Side-chain changes in a minibinder for Helper of Tim protein 13

The target is Helper of Tim protein 13 from Saccharomycetaceae, or possibly one domain of it: MEKAQIYGKLVDKESRCEHWHGPLDVIALRFKCCNGYYACYECHQELVPHVTERYNINDETVPLVICGVCKLEMSFAAYSDSLQCPNCRSQFNPGCKLHYDMYFMKDDEPENLR

The starting design is a helical minibinder of 72 residues: QNLKMNTPLTENEFQGYARMFRLMAERTLRQFGRRRMMRIMRRRAREYYDVLGSEALYQELLKIIEEVAALQ

A model of the two together, with the target as the first chain:
Amino acid sequence: MEKAQIYGKLVDKESRCEHWHGPLDVIALRFKCCNGYYACYECHQELVPHVTERYNINDETVPLVICGVCKLEMSFAAYSDSLQCPNCRSQFNPGCKLHYDMYFMKDDEPENLR
Amino acid sequence: QNLKMNTPLTENEFQGYARMFRLMAERTLRQFGRRRMMRIMRRRAREYYDVLGSEALYQELLKIIEEVAALQ
């Protein structure tokens, strides 16, 4: 099977994009509306014409985060546990936690909230 | 004792956080209205400060709250 594709206005092969390209900006996130990984919320917003839909943050039926360095796919829980890739040990940006609710839905939120 | 991290934000990081915060504020305004948006987002701005340690960003986030509140 091919590794999952990462979409976005990418500036490198490790999921850095025009909006977020610091050393630790190396993840992409799965969007429910198209089931694709995008480097950031704004990349998705700018590249696709459809309404954004979010997975529930606790959904473990599909992986929600991908490491842009080694392409390991993981649950949100595994991603958030150490903020370090369990496969390649790349560090993830801890500041992303400040806007997780733009990417994922909590159990008590309406799915169509944008 | 927790120490605030004082690594300066790059211009890219600063602008990224500000853009995302504005999007969150606009969504919160639509969902809850002005008064609740301002209360929620002032708490969120303090969380940004606690995590990132940037006084400059914190002041920009407070400004964004006022700008978004004025959209009604």

The site on the target comprises a loop from Glu18 to Gly22, helical surfaces around Tyr41 and Glu42 and from Pro94 to Met102, and a tail from Pro110 to Arg114. Below, target residues are marked as such, and all others belong to the binder. All structures and binding changes are computed predictions, not laboratory measurements. Each trial modifies the baseline, the best design so far.

1. Q: Arg19, in helix 1, forms a salt bridge with target Glu42 and hydrogen-bonds to the backbone of target His19, while Glu47 grazes target Leu98. Imagine a version carrying R19P+E47K. How would its affinity compare? A: Predicted affinity is lower. No reliable bound arrangement emerges, so the reason is an inference: proline removes the charge and tends to distort a helix, though Lys47 may contribute.

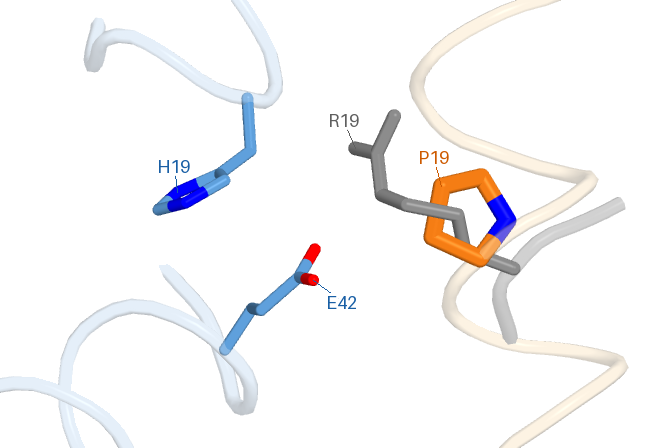
R19P is shown by target His19 and Glu42, with the old side chain gray, the new one orange and target residues blue. Each close-up shows one of several predicted models, with close polar atoms joined by dashes; the description keeps to bonds found in a majority of the models.

2. Q: In helix 1, Glu13 brushes target Trp20 and Gln31 rests against target Leu113. Does E13I+Q31Y favour or disfavour binding? A: It disfavours predicted binding. Ile13 lies against target Trp20, and both Tyr31 and Phe32 meet target Leu113, but Tyr48 loses its hydrogen bond to the backbone of target Leu98. Added hydrophobic contact is apparently not enough, and the cause of the decline is unclear.

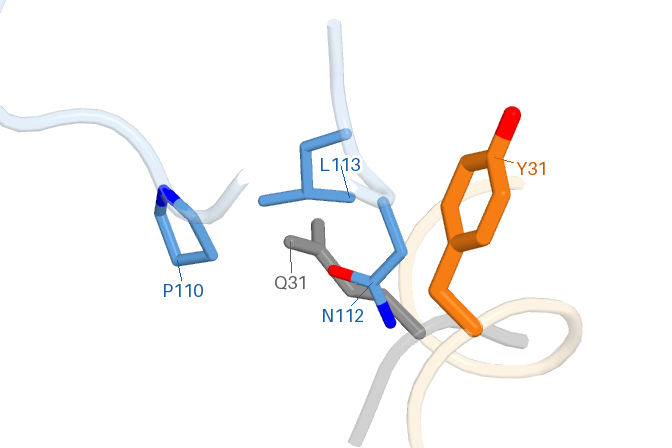
Q31Y is shown with target Pro110, Asn112 and Leu113.

3. Q: Gly16, in helix 1, just reaches target Trp20, and Tyr48, in helix 2, leans on target Leu98 and hydrogen-bonds to its backbone. Would G16R+Y48E mature affinity? A: No, it erodes predicted affinity severely, and the binder cannot be placed with confidence. Arginine may crowd the target loop, and glutamate may put a charge against a hydrophobic side chain. Either could be responsible.

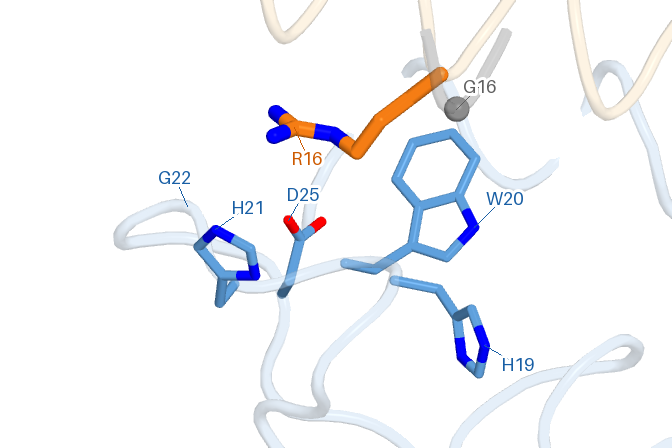
G16R is shown beside target His19, Trp20, His21, Gly22 and Asp25.

4. Q: Arg19 pairs with target Glu42, and Met24, further along helix 1, touches target His99 and Met102. How would a version with R19A+M24K compare in affinity? A: It has lower modelled affinity than the baseline. Ala19 makes no lasting contact, while Lys24 keeps target Met102 and trades target His99 for a salt bridge with target Asp101. That bridge seemingly fails to repay the lost interactions.

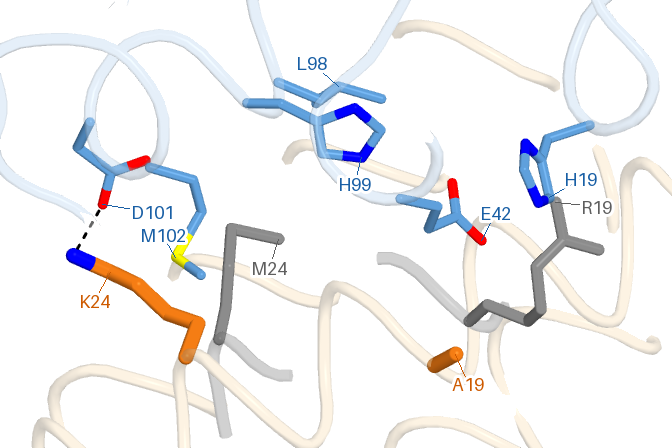
R19A+M24K is shown with target His19, Glu42, His99, Asp101 and Met102.

5. Q: Leu3 lies in a loop without stable target contact. Asn12, in helix 1, touches target His21 and hydrogen-bonds to the backbone of target His19. Does L3H+N12H favour or disfavour binding? A: It favours predicted binding and becomes the baseline. His12 nestles against target Trp20 and His21, hydrogen-bonding to the latter's backbone. Leu23 also reaches target Glu42, and Arg27 target Met102. A ring plausibly suits this aromatic loop, although His3, which makes no steady contact, is not tested separately.

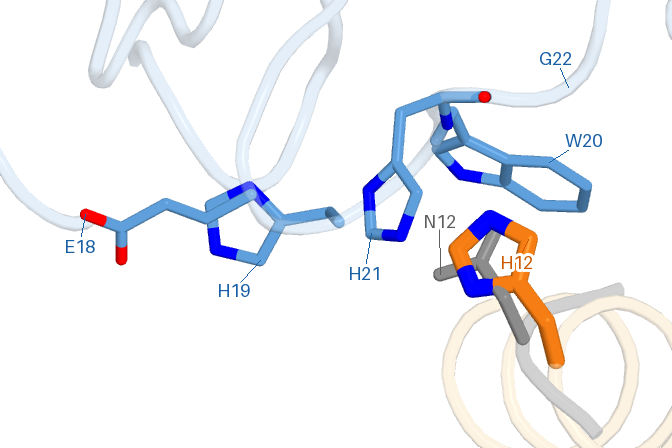
N12H is shown against the target loop from Glu18 to Gly22.

6. Q: Arg36 and Arg39, in helix 2, have no lasting hold on the target. Would R36E+R39K be affinity-maturing? A: No, predicted affinity stays flat and the baseline stands. Neither replacement engages the target, which probably explains why even a charge reversal is tolerated.

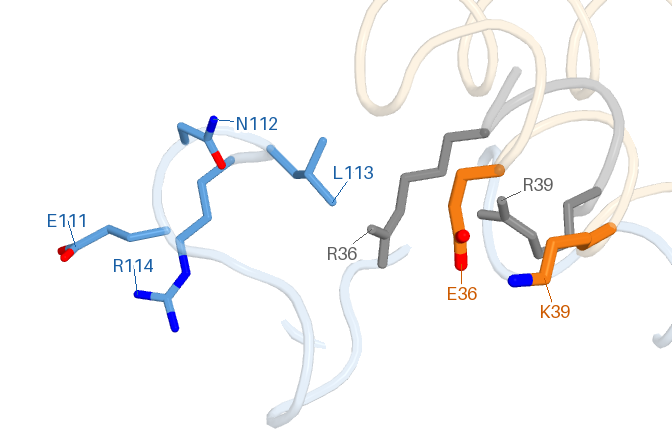
R36E+R39K is shown with the target tail from Glu111 to Arg114.

7. Q: Arg43, like Arg36, sits in helix 2 without a regular target partner. Imagine a version differing only by R36M+R43G. How would its affinity compare? A: Computed affinity is roughly unchanged, and the changes are set aside. Both positions remain unengaged, and any cost of placing flexible glycine in a helix does not show.

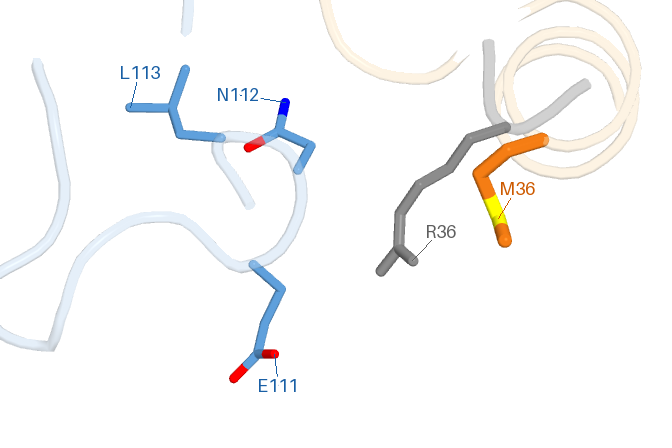
R36M is shown with target Glu111, Asn112 and Leu113.

8. Q: Arg19 links target Glu42 and the backbone of target His19, while Arg43 is unpartnered. Does R19L+R43E favour or disfavour binding? A: It disfavours modelled binding. Leu19 still touches target Glu42 but makes neither polar interaction, and His12 loses target Trp20 and its hydrogen bond to target His21, bonding instead to the backbone of target Glu18. Hydrophobic bulk probably cannot replace arginine at 19, though an effect of Glu43 is not excluded.

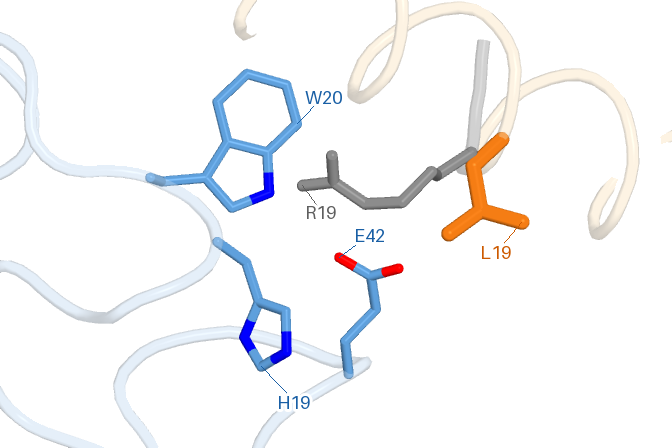
R19L is shown with target His19, Trp20 and Glu42.

9. Q: Neither Arg36 nor Met38, both in helix 2, contacts the target consistently. Would R36E+M38E mature affinity? A: No, expected affinity stays level, and the baseline is kept. The glutamates find no partners either, suggesting that charge here matters little to the interface.

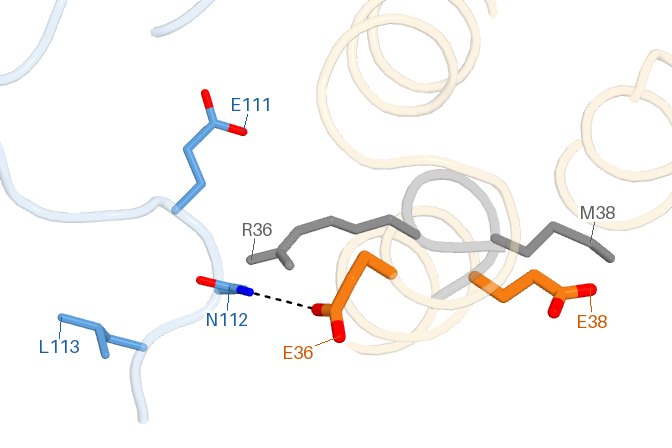
R36E+M38E is shown with target Glu111, Asn112 and Leu113.

10. Q: In helix 1, Met20 fits among target Tyr41, His99 and Met102, and Leu23 lies against target Tyr41 and Glu42. How would the affinity of a version with M20K+L23H compare? A: Predicted affinity is far lower, with no dependable model of the complex. The pair probably forms a hydrophobic core of the interface, where charged or polar groups would pay heavily for shedding water. Their separate shares are unknown.

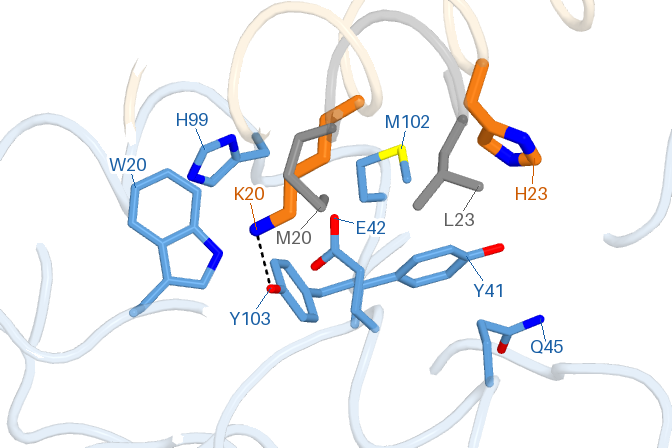
M20K+L23H is shown among target Tyr41, Glu42, His99 and Met102.

11. Q: Tyr48 rests on target Leu98, and Ile64, in helix 3, has no regular target contact. Does Y48H+I64T favour or disfavour binding? A: It favours computed binding, and both changes are carried forward. His48 stays on target Leu98, and Thr64 remains unengaged. Met20 gains target Glu42 and Arg27 gains target Leu113, but His12 leaves target Trp20, and both His12 and Arg19 lose hydrogen bonds to the target backbone. These mixed shifts do not explain the gain.

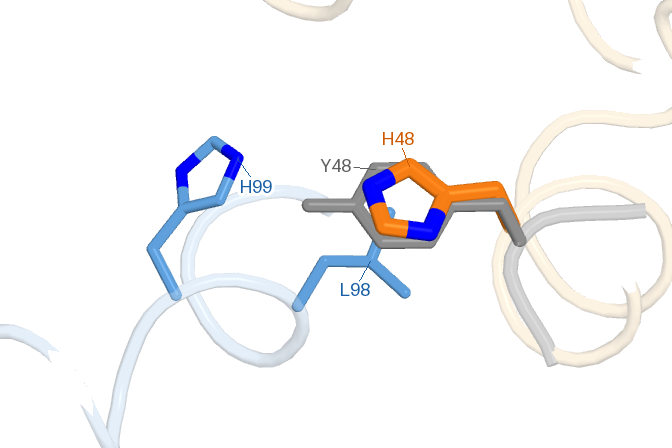
Y48H is shown beside target Leu98 and His99.

12. Q: Arg19 forms its salt bridge with target Glu42, and Val51, in helix 2, touches target Lys97 and Leu98. Would R19K+V51I be affinity-maturing? A: No, it erodes predicted affinity. Lys19 keeps the bridge and Ile51 adds target Pro94, so the contacts offer no clear cause. Arginine's broad, flat charged group may fit in a way that lysine's cannot, but Ile51 could also be involved.

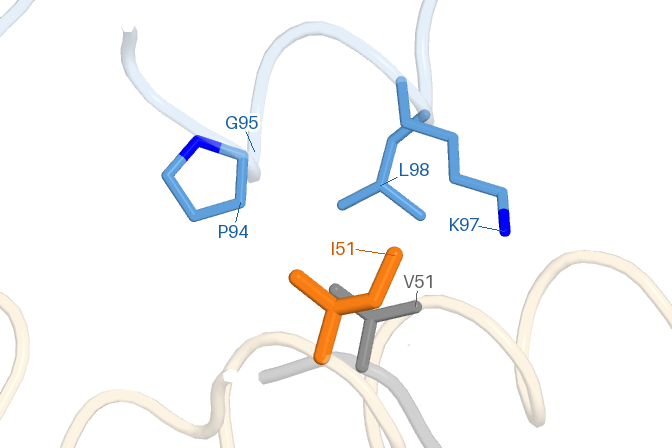
V51I is shown with target Pro94, Gly95, Lys97 and Leu98.

13. Q: Arg27, in helix 1, touches target Met102 and Leu113 but sits near the positive target Arg54, while Val51 meets target Lys97 and Leu98. Imagine a version with R27K+V51F. How would its affinity compare? A: Predicted affinity is higher, making this the baseline. Lys27 keeps both hydrophobic contacts without the close approach of like charges, and Phe51 extends onto target Pro94 and Gly95. His12 and Arg19 also regain their hydrogen bonds to the target backbone. Reduced repulsion and wider surface coverage may both help.

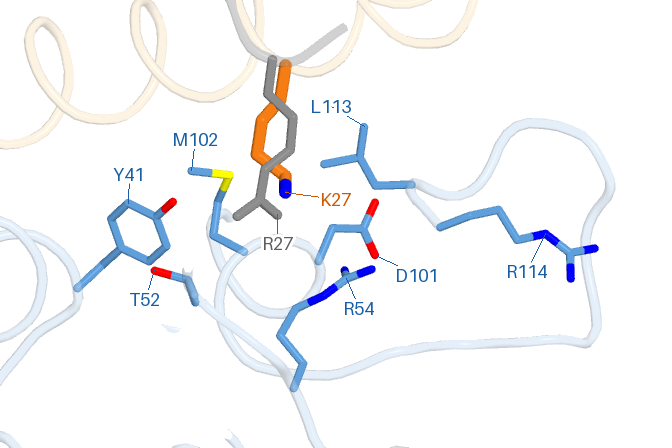
R27K is shown with target Arg54, Asp101, Met102 and Leu113.

14. Q: Phe32, in helix 1, lies against target Glu111, and Glu47 skims target Leu98. Does F32L+E47Q favour or disfavour binding? A: It is predicted to do neither, so the baseline stays. Leu32 meets target Leu113, and Gln47 remains marginal. Gln31 loses a hydrogen bond to the backbone of target Asn112, and Arg43 loses a salt bridge it makes with target Glu111 in this baseline, suggesting that these tail interactions are dispensable.

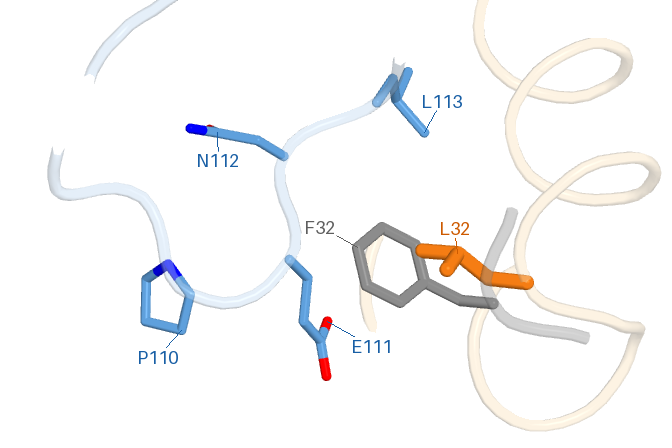
F32L is shown by the target tail from Pro110 to Leu113.

15. Q: Arg19 engages target His19 and Glu42, and Ile40, in helix 2, touches target Glu111. Would R19V+I40M mature affinity? A: No, it erodes modelled affinity. Val19 touches target Glu42 but offers neither salt bridge nor hydrogen bond, Met40 disengages, and Gln31 loses its hydrogen bonds to the target tail. The result fits a preference for arginine at 19, although the tail losses may add to it.

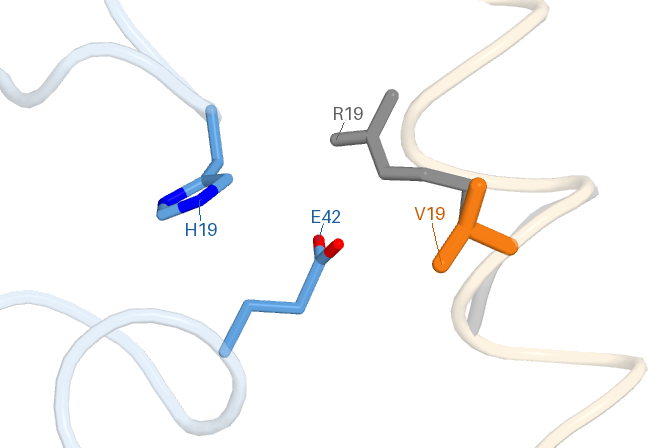
R19V is shown with target His19 and Glu42.

16. Q: Asn6, in a loop, and Met38, in helix 2, both lack stable target contacts. How would a version with N6R+M38R compare? A: Expected affinity is comparable, and the changes are not kept. Neither arginine finds a target partner, which is probably why the added charge has little effect.

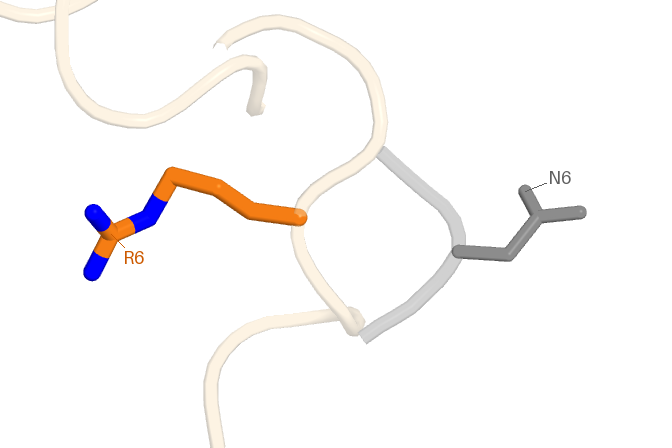
N6R is shown with the old binder overlaid on the new pose and no target residue near enough to draw.

17. Q: Phe32 touches target Glu111, and Phe51 covers target Pro94, Gly95, Lys97 and Leu98. Does F32A+F51V favour or disfavour binding? A: It disfavours predicted binding. Ala32 loses contact, and Val51 no longer reaches target Pro94 or Gly95. His12 also leaves target Trp20, while Lys27 and Arg39 let go of the target tail. Smaller side chains probably leave useful surface uncovered, but the cost cannot be assigned to one position.

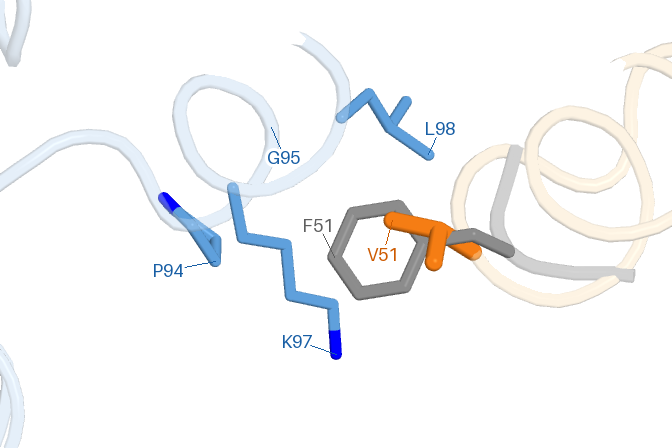
F51V is shown with target Pro94, Gly95, Lys97 and Leu98.

The best design overall comes from trial 13 and carries L3H+N12H+R27K+Y48H+V51F+I64T. Its interface is modelled with confidence, and its predicted binding is far better than that of the starting design.

Its sequence is: QNHKMNTPLTEHEFQGYARMFRLMAEKTLRQFGRRRMMRIMRRRAREHYDFLGSEALYQELLKTIEEVAALQ

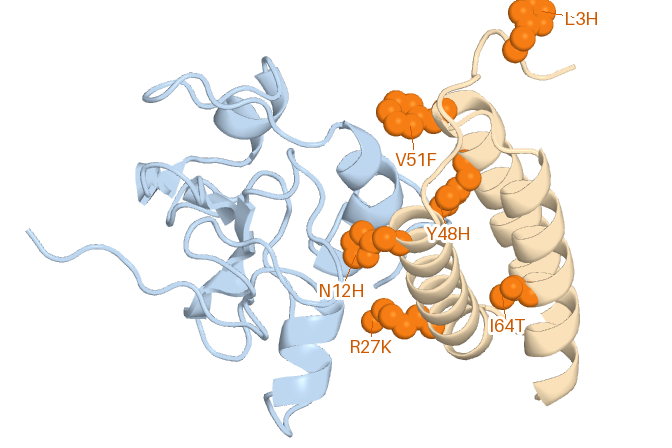
The final complex is shown with the target pale blue, the binder pale orange and side chains that differ from the start as orange spheres.

The predictions favour a binder whose first helix presents hydrophobic Met20 and Leu23 to the surface around target Tyr41, with Met24 on target Met102. Beside them they favour Arg19, linking target Glu42 and the backbone of target His19. Every variant lacking it fares worse, even with lysine, though each carries a second change. Further preferences, also inferred from paired changes, are histidine at 12 against target Trp20 and His21, lysine over arginine at 27 near target Arg54, and a large aromatic ring at 51 reaching from target Pro94 to Leu98, with histidine accepted beside it at 48.

The predictions argue against proline at 19, charged or polar groups in the 20 and 23 pair, arginine at 16 together with glutamate at 48, and shrinking 32 and 51 together. Positions 6, 36 and 38 tolerate the substitutions tried, and some polar contacts with the target tail appear optional.